# How mutations shaped a minibinder against a Tox-REase-5 protein

The target is a Tox-REase-5 domain-containing protein from Morganellaceae, and this sequence may cover just one domain.

Target: MNKEYPAPDDDRKAKRDTNDIVSSEIGSGNNKSSYQIGKYNPDFWNNDNNVVSKNNCYAYACNICVDNIPDPCYRKYSRLVSSRRELEEGMEYDGLVKISDGNVTPRVQGTKDKPAWRVAVFATISGVDHFGYHFFREVWSGNLSDSYYFWAHKFHTEKVTNITYKEGKLNHLIRNPVVEMRELCNAKIVQPKYELVGYYLVKPDVKIGTP

Starting binder, 69 residues: MSAEELYRILEARFREDNPAAYEALREVMSARSEEEFRRRFEKHRRILSANMFYIALNYFKELLARRRR

The predicted pose of the binder on its target:
């Protein structure tokens, strides 16, 4: 019962200018690769409530707009994820590649021909009634004169945002998804407690499942 | 922030951005027992996240406690 959708065509993604693309390497020895990160484009996800309501954090993280809320386990297991192990197995089956924690360096960018980006993945701690997960996606500012990277996320079927939650109404760009998730949990905006699963690399050829 | 305040913030966001989730939350919150709440929530588990479960349940338990007074 899984549906697979192609990645959005280039007209629905922010165009990347090669002059603003920073290459970095992932891997060692003969397995090094260079990846290109895409532009922050919230309008694609936020300007149509049918898109907002039918796409979750996983759809956004993978840059795959669907017509029915996806789950990391639909392709591998034909059901909703219920554990951290299943989440990890489902993501890998869908084509996400875990990045070593010791090799997390500033910004991964794909080549012009093979864009790729990092996602940060969180899961509820063990022993909870309802297993939950959350994704942050690393994106590029898209500004030739002020080029930098930050993180954005889509809280389930809410709108995409790159702005931190902060008591006192000071909104800042999400620079560190671990810090942001901790702040959300401390403020009880996110419940129950979440822990970092890890960072993953997403390429445009990943596939996600819907029922 | 109280359970009610947190729930109302979540509810208001869904009313604006996600009518299907808003209606699902109203159906779940109309339960008359925790058992019914859990059953109704399970029906909507694809639309409603684990985070929504805990926020809604905490407020629902407050409502049940008020009815027993």
């Amino acid at each position: 019962m899984n549906k697979e959708y192609p990645a959005p065509d280039d007209d629905r993604k922010a165009k990347r200018d090669t002059n603003d693309i920073v290459s970095s390497e992932i891997g060692s020895g003969n397995n090094k690769s260079s990846y290109q990160i895409g532009k922050y484009n919230p309008d694609f996800w936020n300007n149509d409530n049918n898109v907002v309501s039918k796409n979750n954090c996983y759809a956004y993280a993978c840059n795959i707009c669907v017509d029915n809320i996806p789950d990391p386990c639909y392709r591998k297991y034909s059901r909703l994820v219920s554990s951290r192990r299943e989440l990890e197995e489902g993501m890998e089956y869908d084509g996400l590649v875990k990045i070593s924690d010791g090799n997390v360096t500033p910004r991964v960018q794909g080549t012009k021909d093979k864009p790729a980006w990092r996602v940060a993945v969180f899961a509820t701690i063990s022993g909870v009634d309802h297993f939950g997960y959350h994704f942050f996606r690393e994106v590029w500012s898209g500004n030739l004169s002020d080029s930098y990277y930050f993180w954005a996320h889509k809280f389930h079927t809410e709108k995409v945002t790159n702005i931190t939650y902060k008591e006192g109404k000071l909104n800042h760009l999400i620079r560190n998804p671990v810090v942001e998730m901790r702040e959300l949990c401390n403020a009880k905006i996110v419940q129950p407690k979440y822990e970092l699963v890890g960072y993953y690399l997403v390429k445009p050829d990943v596939k996600i499942g819907t029922p | 922030m109280s359970a009610e305040e947190l729930y109302r913030i979540l509810e208001a966001r869904f009313r604006e951005d996600n009518p299907a989730a808003y209606e699902a939350l109203r159906e779940v919150m109309s339960a008359r027992s925790e058992e019914e709440f859990r059953r109704r929530f399970e029906k909507h588990r694809r639309i409603l996240s684990a985070n929504m479960f805990y926020i809604a349940l905490n407020y629902f338990k407050e409502l049940l406690a008020r009815r027993r007074r």

The site consisted mostly of target loops, including Asn68–Ile69, Asp129–His130, His156–Lys159 and Lys188–Pro192, which faced binder helices 1, 3 and 4. All structures and binding effects here were computed, not measured. Each candidate was made by mutating the best design so far and was compared with it.

## 1. Arg46→Thr/Asn51→Gln

In helix 3, Arg46 hydrogen-bonded to the target's Asn68, Tyr74 and Ile69 backbone and lay against Leu80 and Pro211. In helix 4, Asn51 bonded to the target backbone at Ile189 and Gln191.

Predicted affinity was compromised, so the starting design stayed. Thr46 reached only Pro211, and Gln51 lost the Gln191 bond. Threonine was probably too short, and glutamine possibly too long, to preserve these polar contacts.

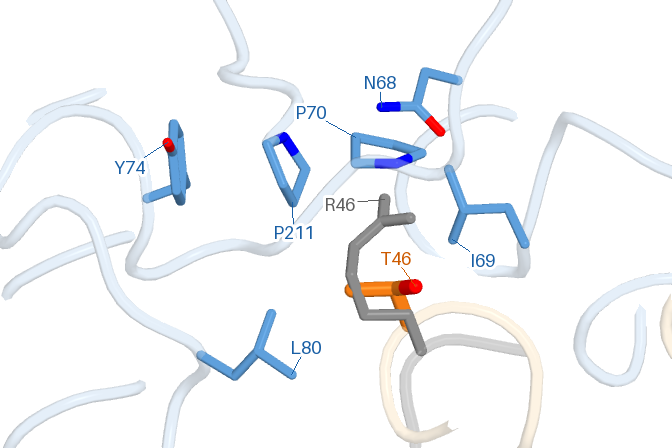
Arg46→Thr near target Asn68, Ile69 and Tyr74, with the old side chain gray, the new one orange and target residues blue. Only one of the repeated predictions is pictured each time, with dashes for its possible hydrogen bonds; the text follows the consensus of the predictions, so the two can differ.

## 2. Leu10→Asn/Tyr54→Leu

Leu10 in helix 1 grazed the target's Glu158. Tyr54 in helix 4 hydrogen-bonded to the target backbone at Asp129 and His130 and rested against His130, Gln191 and Pro192.

Modelled recognition of the target was far poorer, and the candidate was dropped. No reliable bound arrangement emerged. Losing the ring between two target loops could explain that, as could putting a polar residue at position 10.

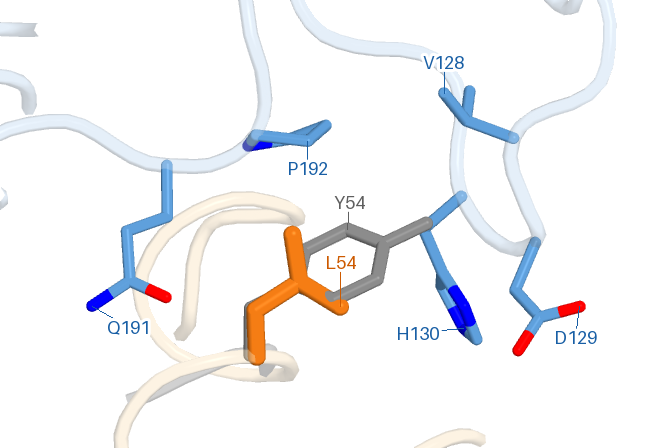
Tyr54→Leu, overlaid on the earlier design's pose, near target Asp129, His130 and Pro192.

## 3. Ala3→Asn/Arg15→Lys/Glu62→Asp

Ala3 and Arg15 in helix 1 and Glu62 in helix 4 had no lasting contact with the target.

For predicted binding, the combination was beneficial, and it became the best design so far. The new residues made no consistent contacts either, so the interface did not explain the gain.

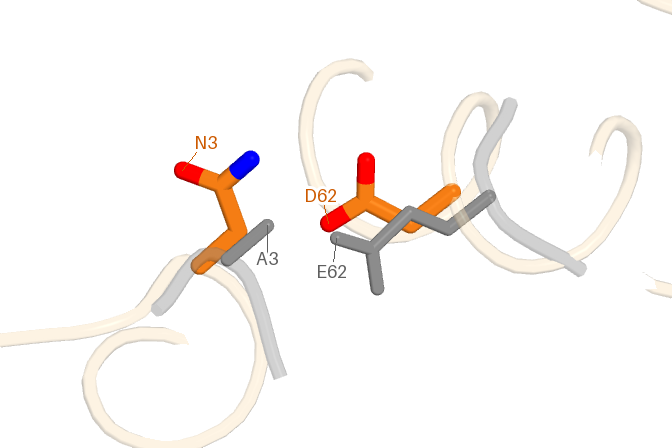
Ala3→Asn and Glu62→Asp, with no target residue close enough to draw.

## 4. Arg38→Ala/Ala50→Asn

Arg38 in helix 3 formed a salt bridge with the target's Asp129, while Ala50 in helix 4 sat against its His130.

These mutations would probably compromise binding, and they were not kept. Asn50 added a hydrogen bond to the target's His130 backbone and touched Gly132, but the salt bridge vanished, as did binder Phe41's contact with His130. The new bond apparently could not offset the losses.

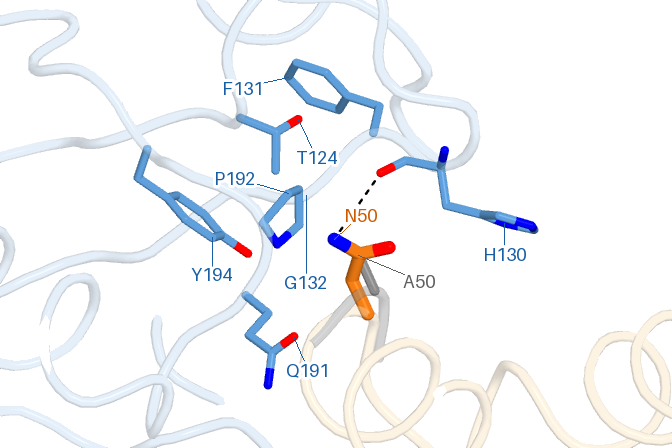
Ala50→Asn near target His130, Phe131 and Gly132.

## 5. Leu6→Val/Glu16→Asp/Ile47→Tyr

In helix 1, Leu6 leaned on the target's Lys188 and Glu16 brushed its Asn49. Ile47 in helix 3 touched the target's Ile69 and made a backbone hydrogen bond to His156.

The binder came out about as sticky as before in the prediction, so the best design so far stood. Val6 and Asp16 kept their predecessors' contacts, while Tyr47 only skimmed His156. New packing elsewhere, including binder Arg13 against target Glu158, may have compensated.

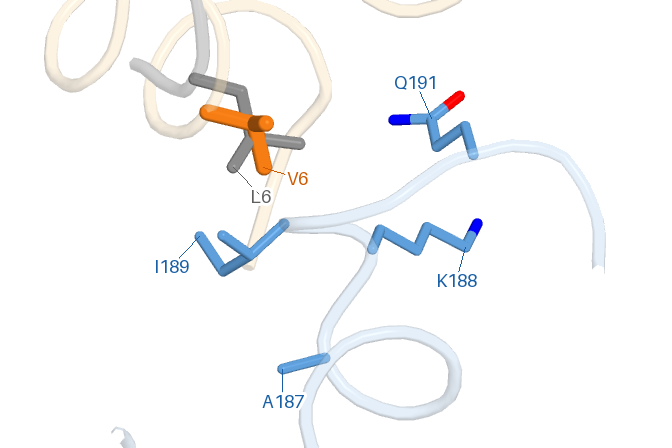
Leu6→Val near target Lys188 and Ile189.

## 6. Phe14→Arg/Glu16→Gln/Phe53→Asn

Phe14 in helix 1 lay against the target's Glu158, and Glu16 brushed its Asn49. Phe53 in helix 4 covered the target's Asp129 and His130.

Predicted affinity fell sharply, and the candidate was discarded without a trustworthy pose. Replacing two aromatic rings with polar groups may have disrupted both the interface and the binder's own packing.

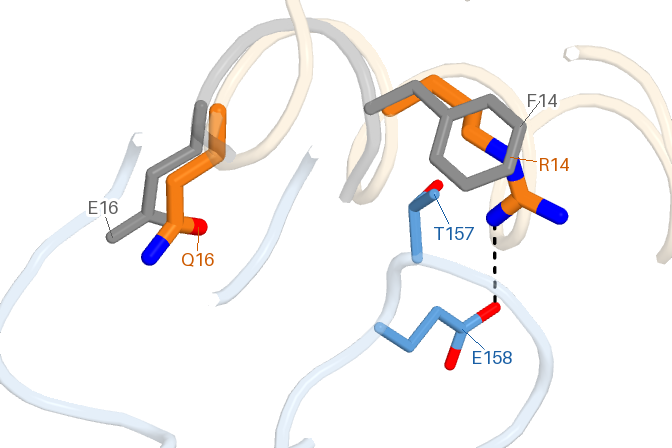
Phe14→Arg and Glu16→Gln, with target Thr157 and Glu158.

## 7. Leu6→Phe/Phe41→Asn/Arg45→Met

Leu6 touched the target's Lys188, while Phe41 and Arg45 in helix 3 both met its His130.

Computed recognition was much poorer, and nothing was carried forward. The complex could not be modelled with confidence. Crowding at position 6 and lost packing around His130 were both plausible causes.

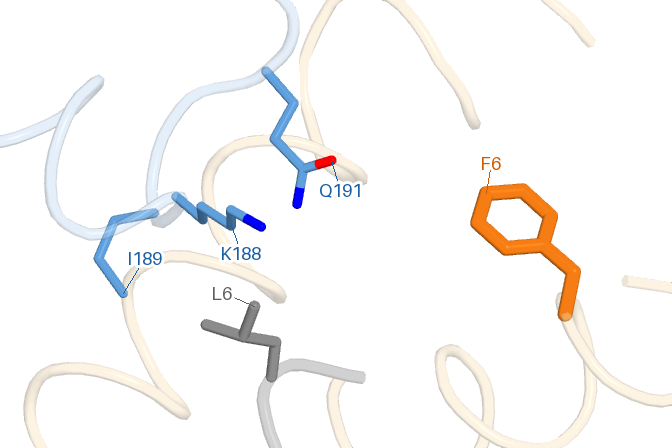
Leu6→Phe, overlaid on the earlier design's pose, near target Lys188 and Ile189.

## 8. Arg38→Thr/Asn51→Phe

Arg38 paired with the target's Asp129, and Asn51 bonded to the target backbone on either side of Val190.

The pair was very harmful to predicted binding and was set aside. No dependable pose was found. Threonine cannot form the salt bridge and a phenyl ring cannot replace the amide's hydrogen bonds, so two polar anchors were presumably lost together.

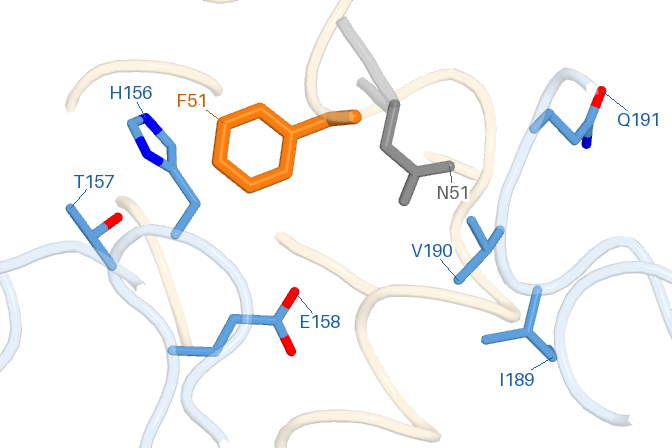
Asn51→Phe, overlaid on the earlier design's pose, near target Ile189, Val190 and Gln191.

## 9. Leu6→Lys/Ile55→Ala

Leu6 rested on the target's Lys188, and Ile55 in helix 4 lightly touched its Ile189 and Gln191.

Binding would be expected to suffer badly, so the best design so far was unchanged. The prediction gave no convincing complex. Lys6 may have been repelled by Lys188, and Ala55 may have left too little nonpolar surface nearby.

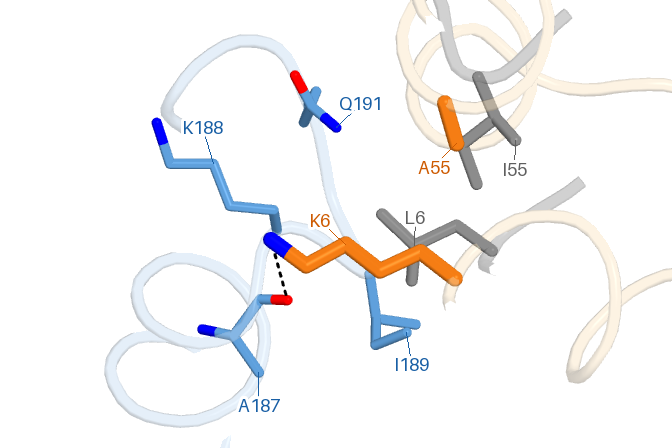
Leu6→Lys and Ile55→Ala near target Lys188, Ile189 and Gln191.

## 10. Ser49→Asp/Tyr54→His

Ser49, in the loop before helix 4, touched the target's His156. Tyr54 bonded to the target's Asp129–His130 backbone and lay against Gln191 and Pro192.

The modelled binder was hardly more or less sticky, and the mutations were not adopted. Asp49 still met His156, and His54 kept the packing but lost the hydrogen bonds. Alongside candidate 2, this suggested that a ring at position 54 mattered more than the hydroxyl.

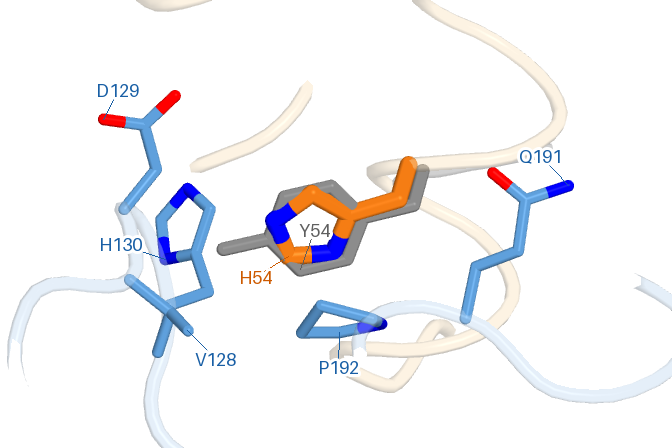
Tyr54→His near target Asp129, His130, Gln191 and Pro192.

## 11. Phe14→Leu/Asp17→Lys/Phe41→Leu

Phe14 contacted the target's Glu158 and Phe41 its His130. Asp17 in helix 1 sat loosely near the target's Asn49, Val52, Ser53 and Lys159.

Predicted affinity declined, and the candidate was rejected. Neither leucine held a target contact, and Lys17 put a positive charge beside Lys159. Shorter reach and repulsion could both have contributed.

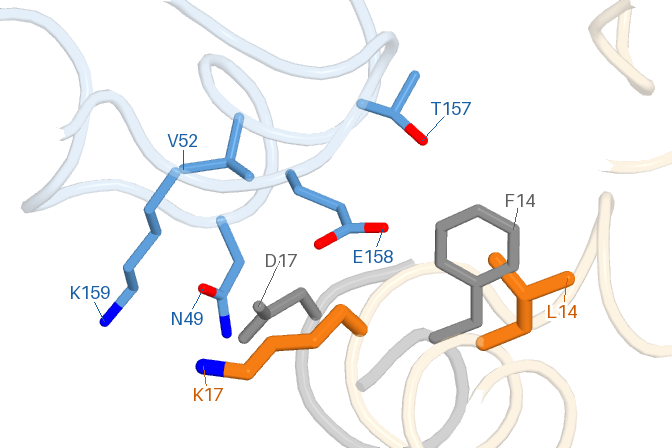
Asp17→Lys and Phe14→Leu near target Glu158 and Lys159.

## 12. Leu6→Ala/Ile9→Phe/Ile55→Val

Leu6 touched the target's Lys188, and Ile55 grazed its Ile189 and Gln191. Ile9 in helix 1 had no persistent target contact.

Modelled recognition was better, making this the best design so far. Phe9 reached the target's Tyr165 and Ile189, Ala6 still touched Lys188, and Val55 settled against Gln191. Binder Met1 also met Ile189, and binder Asp17 bonded to the Lys159 backbone, despite nearing the like-charged Glu158. The smaller side chains may have made room for the new ring on this hydrophobic patch.

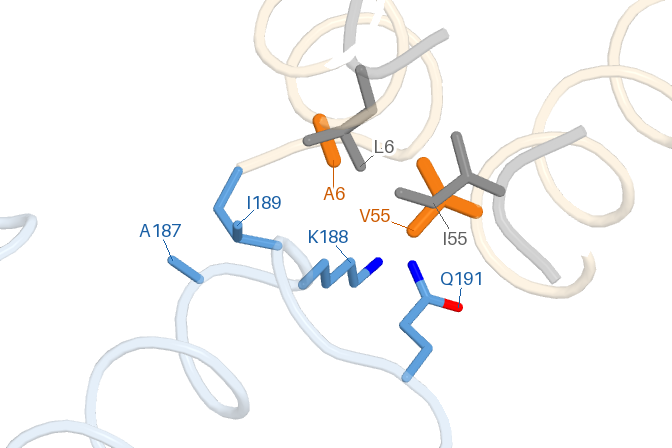
Leu6→Ala and Ile55→Val near target Lys188, Ile189 and Gln191.

## 13. Ala6→Leu/Ile47→Phe/Leu48→Phe

Ala6 sat against the target's Lys188. Ile47's backbone bonded to the target's His156, which the adjacent loop residue Leu48 just reached.

For computed binding, this set was very harmful and was abandoned. Both new phenylalanines made backbone bonds to His156, but Leu6 shifted onto Ile189, and binder Phe9 lost Tyr165 and Ile189. Leucine had been acceptable beside Ile9, so it may have competed with the larger Phe9.

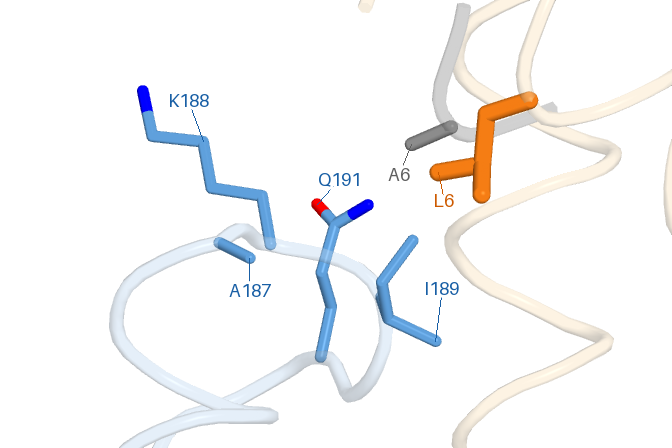
Ala6→Leu near target Lys188 and Ile189.

## 14. Phe9→Ala/Ile47→Tyr

Phe9 lay on the target's Tyr165 and Ile189, and Ile47 made its backbone bond to His156.

These mutations would probably weaken binding greatly, and they were left out. Ala9 lost hold of the target, Tyr47 only brushed Ile69 and His156, and binder Ala6 and Asp17 lost contacts too. Tyr47 had been tolerated in candidate 5, which pointed to the missing Phe9 ring, though the backgrounds differed.

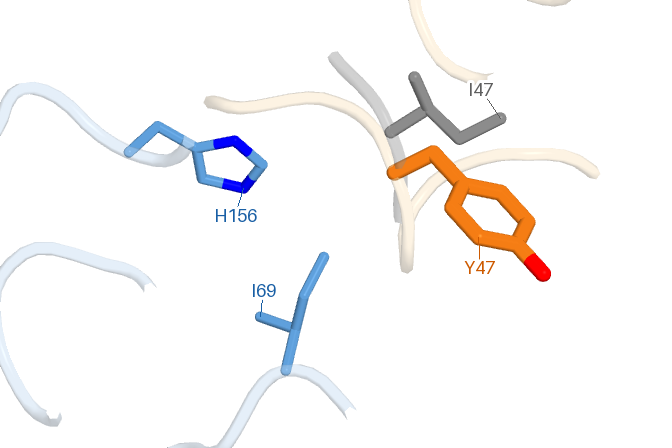
Ile47→Tyr near target Ile69 and His156.

## 15. Leu10→Val/His44→Tyr

Leu10 now rested against the target's Ile189, while His44 in helix 3 had no regular target contact.

The binder was predicted to be stickier and became the best design so far. Val10 kept the Ile189 contact, and Tyr44 gained none. A snugger fit or a steadier binder fold was possible, but the contacts gave no clear reason.

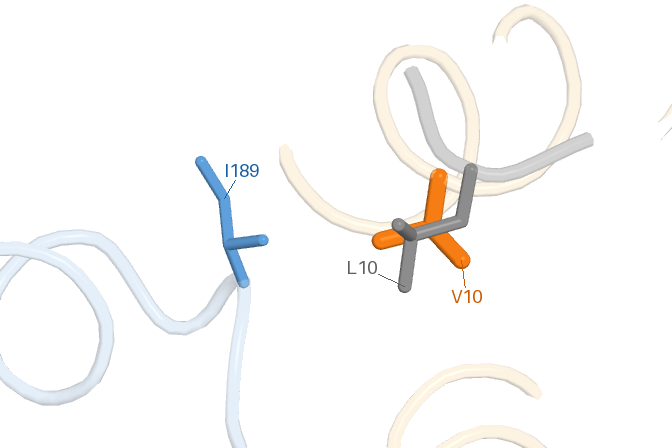
Leu10→Val beside target Ile189.

## 16. Phe41→Leu/Leu48→Arg

Phe41 and Leu48 made only glancing contacts, with the target's His130 and His156 respectively.

Predicted affinity dropped steeply, and the candidate was not kept. Leu41 lost His130, while Arg48 made a backbone bond to His156. Binder Asn18 lost its bond to the target's Thr157 backbone, and binder Arg46 let go of Ile69. The original hydrophobic residues may have helped position those side chains.

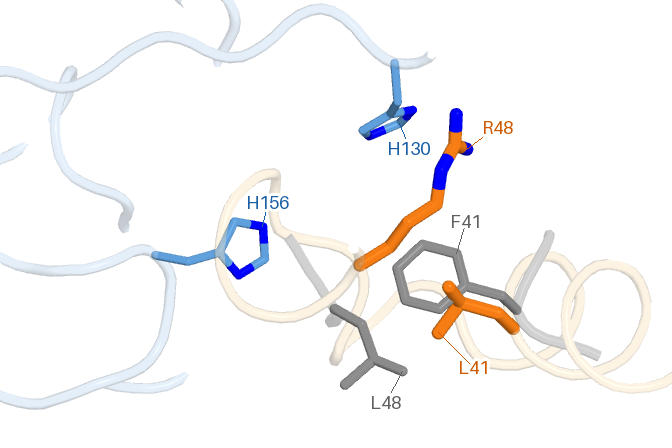
Leu48→Arg and Phe41→Leu, with target His130 and His156.

## 17. Val10→Leu/Val55→Ile

Val10 touched the target's Ile189 and Val55 its Gln191. Both mutations restored starting residues.

Modelled recognition was far poorer, so both valines stayed. Ile55 kept Gln191, but Leu10 left Ile189 and merely grazed Glu158. Binder Met1, Ala6 and Arg13 lost their packing on the target's Tyr165, Lys188 and Phe155, despite a new salt bridge from binder Asp17 to Lys159. The added bulk may have displaced helix 1 in this background.

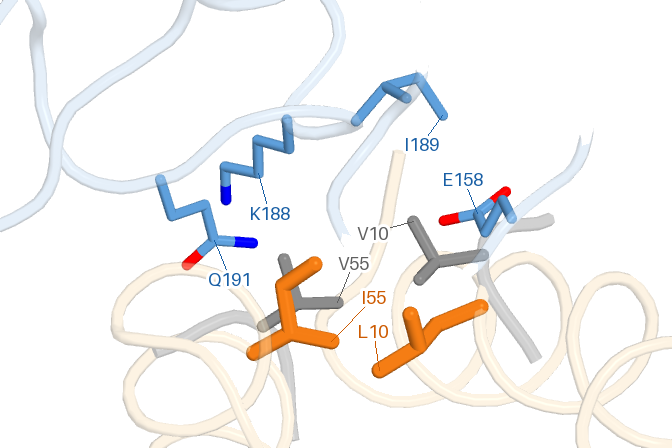
Val55→Ile and Val10→Leu near target Glu158, Ile189 and Gln191.

## 18. Met1→Ile/Phe14→Tyr

The N-terminal Met1 lay against the target's Tyr165 and Ile189, and Phe14 against its Glu158.

The pair was harmful to predicted binding and was dropped. Tyr14 kept Glu158, but Ile1 moved to the target's Ala187 and made a backbone bond to Lys188, while binder Val10 lost Ile189. Flexible methionine may have suited the patch better than branched isoleucine.

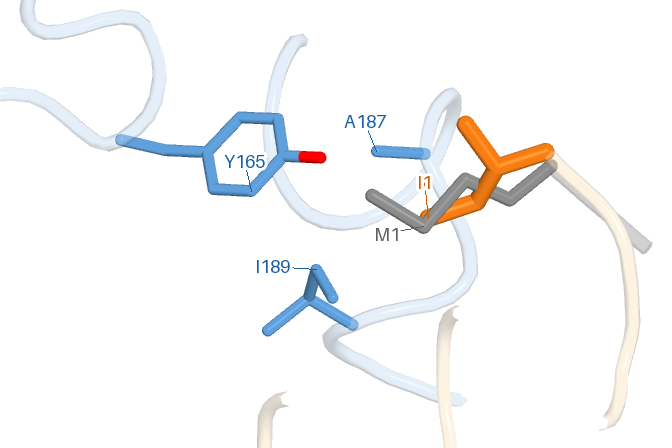
Met1→Ile near target Tyr165, Ala187 and Ile189.

## What this target wants from a binder

Candidate 15 was the best overall, with a confidently modelled interface and far better predicted binding than the start. It carried Ala3→Asn/Leu6→Ala/Ile9→Phe/Leu10→Val/Arg15→Lys/His44→Tyr/Ile55→Val/Glu62→Asp, and its Asn3 now hydrogen-bonded to the target's Lys188.

Final binder: MSNEEAYRFVEARFKEDNPAAYEALREVMSARSEEEFRRRFEKYRRILSANMFYVALNYFKDLLARRRR

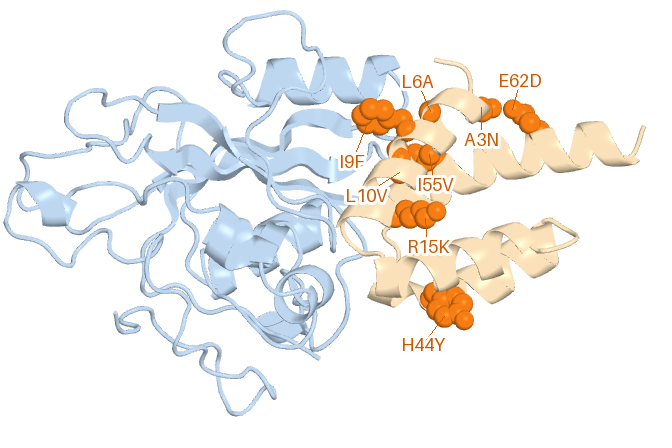
The final complex, with the target pale blue, the binder pale orange and side chains that differ from the start as orange spheres.

No mutation was tried alone, so individual preferences remained inferences. The predictions favored covering the target's Tyr165–Ile189 patch with binder Met1 and Phe9, supported by compact residues at binder positions 6, 10 and 55. They also favored rings at binder positions 14, facing target Glu158, 41 and 53, near His130, and 54, against Gln191 and Pro192.

The favored polar anchors were binder Arg38 to target Asp129, Arg46 to Asn68 and Ile69, and Asn51 to the Ile189 and Gln191 backbone. Binder Arg13 paired with target Glu158, and Asn18 with Thr157, though neither was mutated.

The predictions argued against shortening Arg38 or Arg46, enlarging Asn51, removing those rings, replacing Leu48, crowding Phe9, or placing a lysine beside the target's Lys159 or Lys188.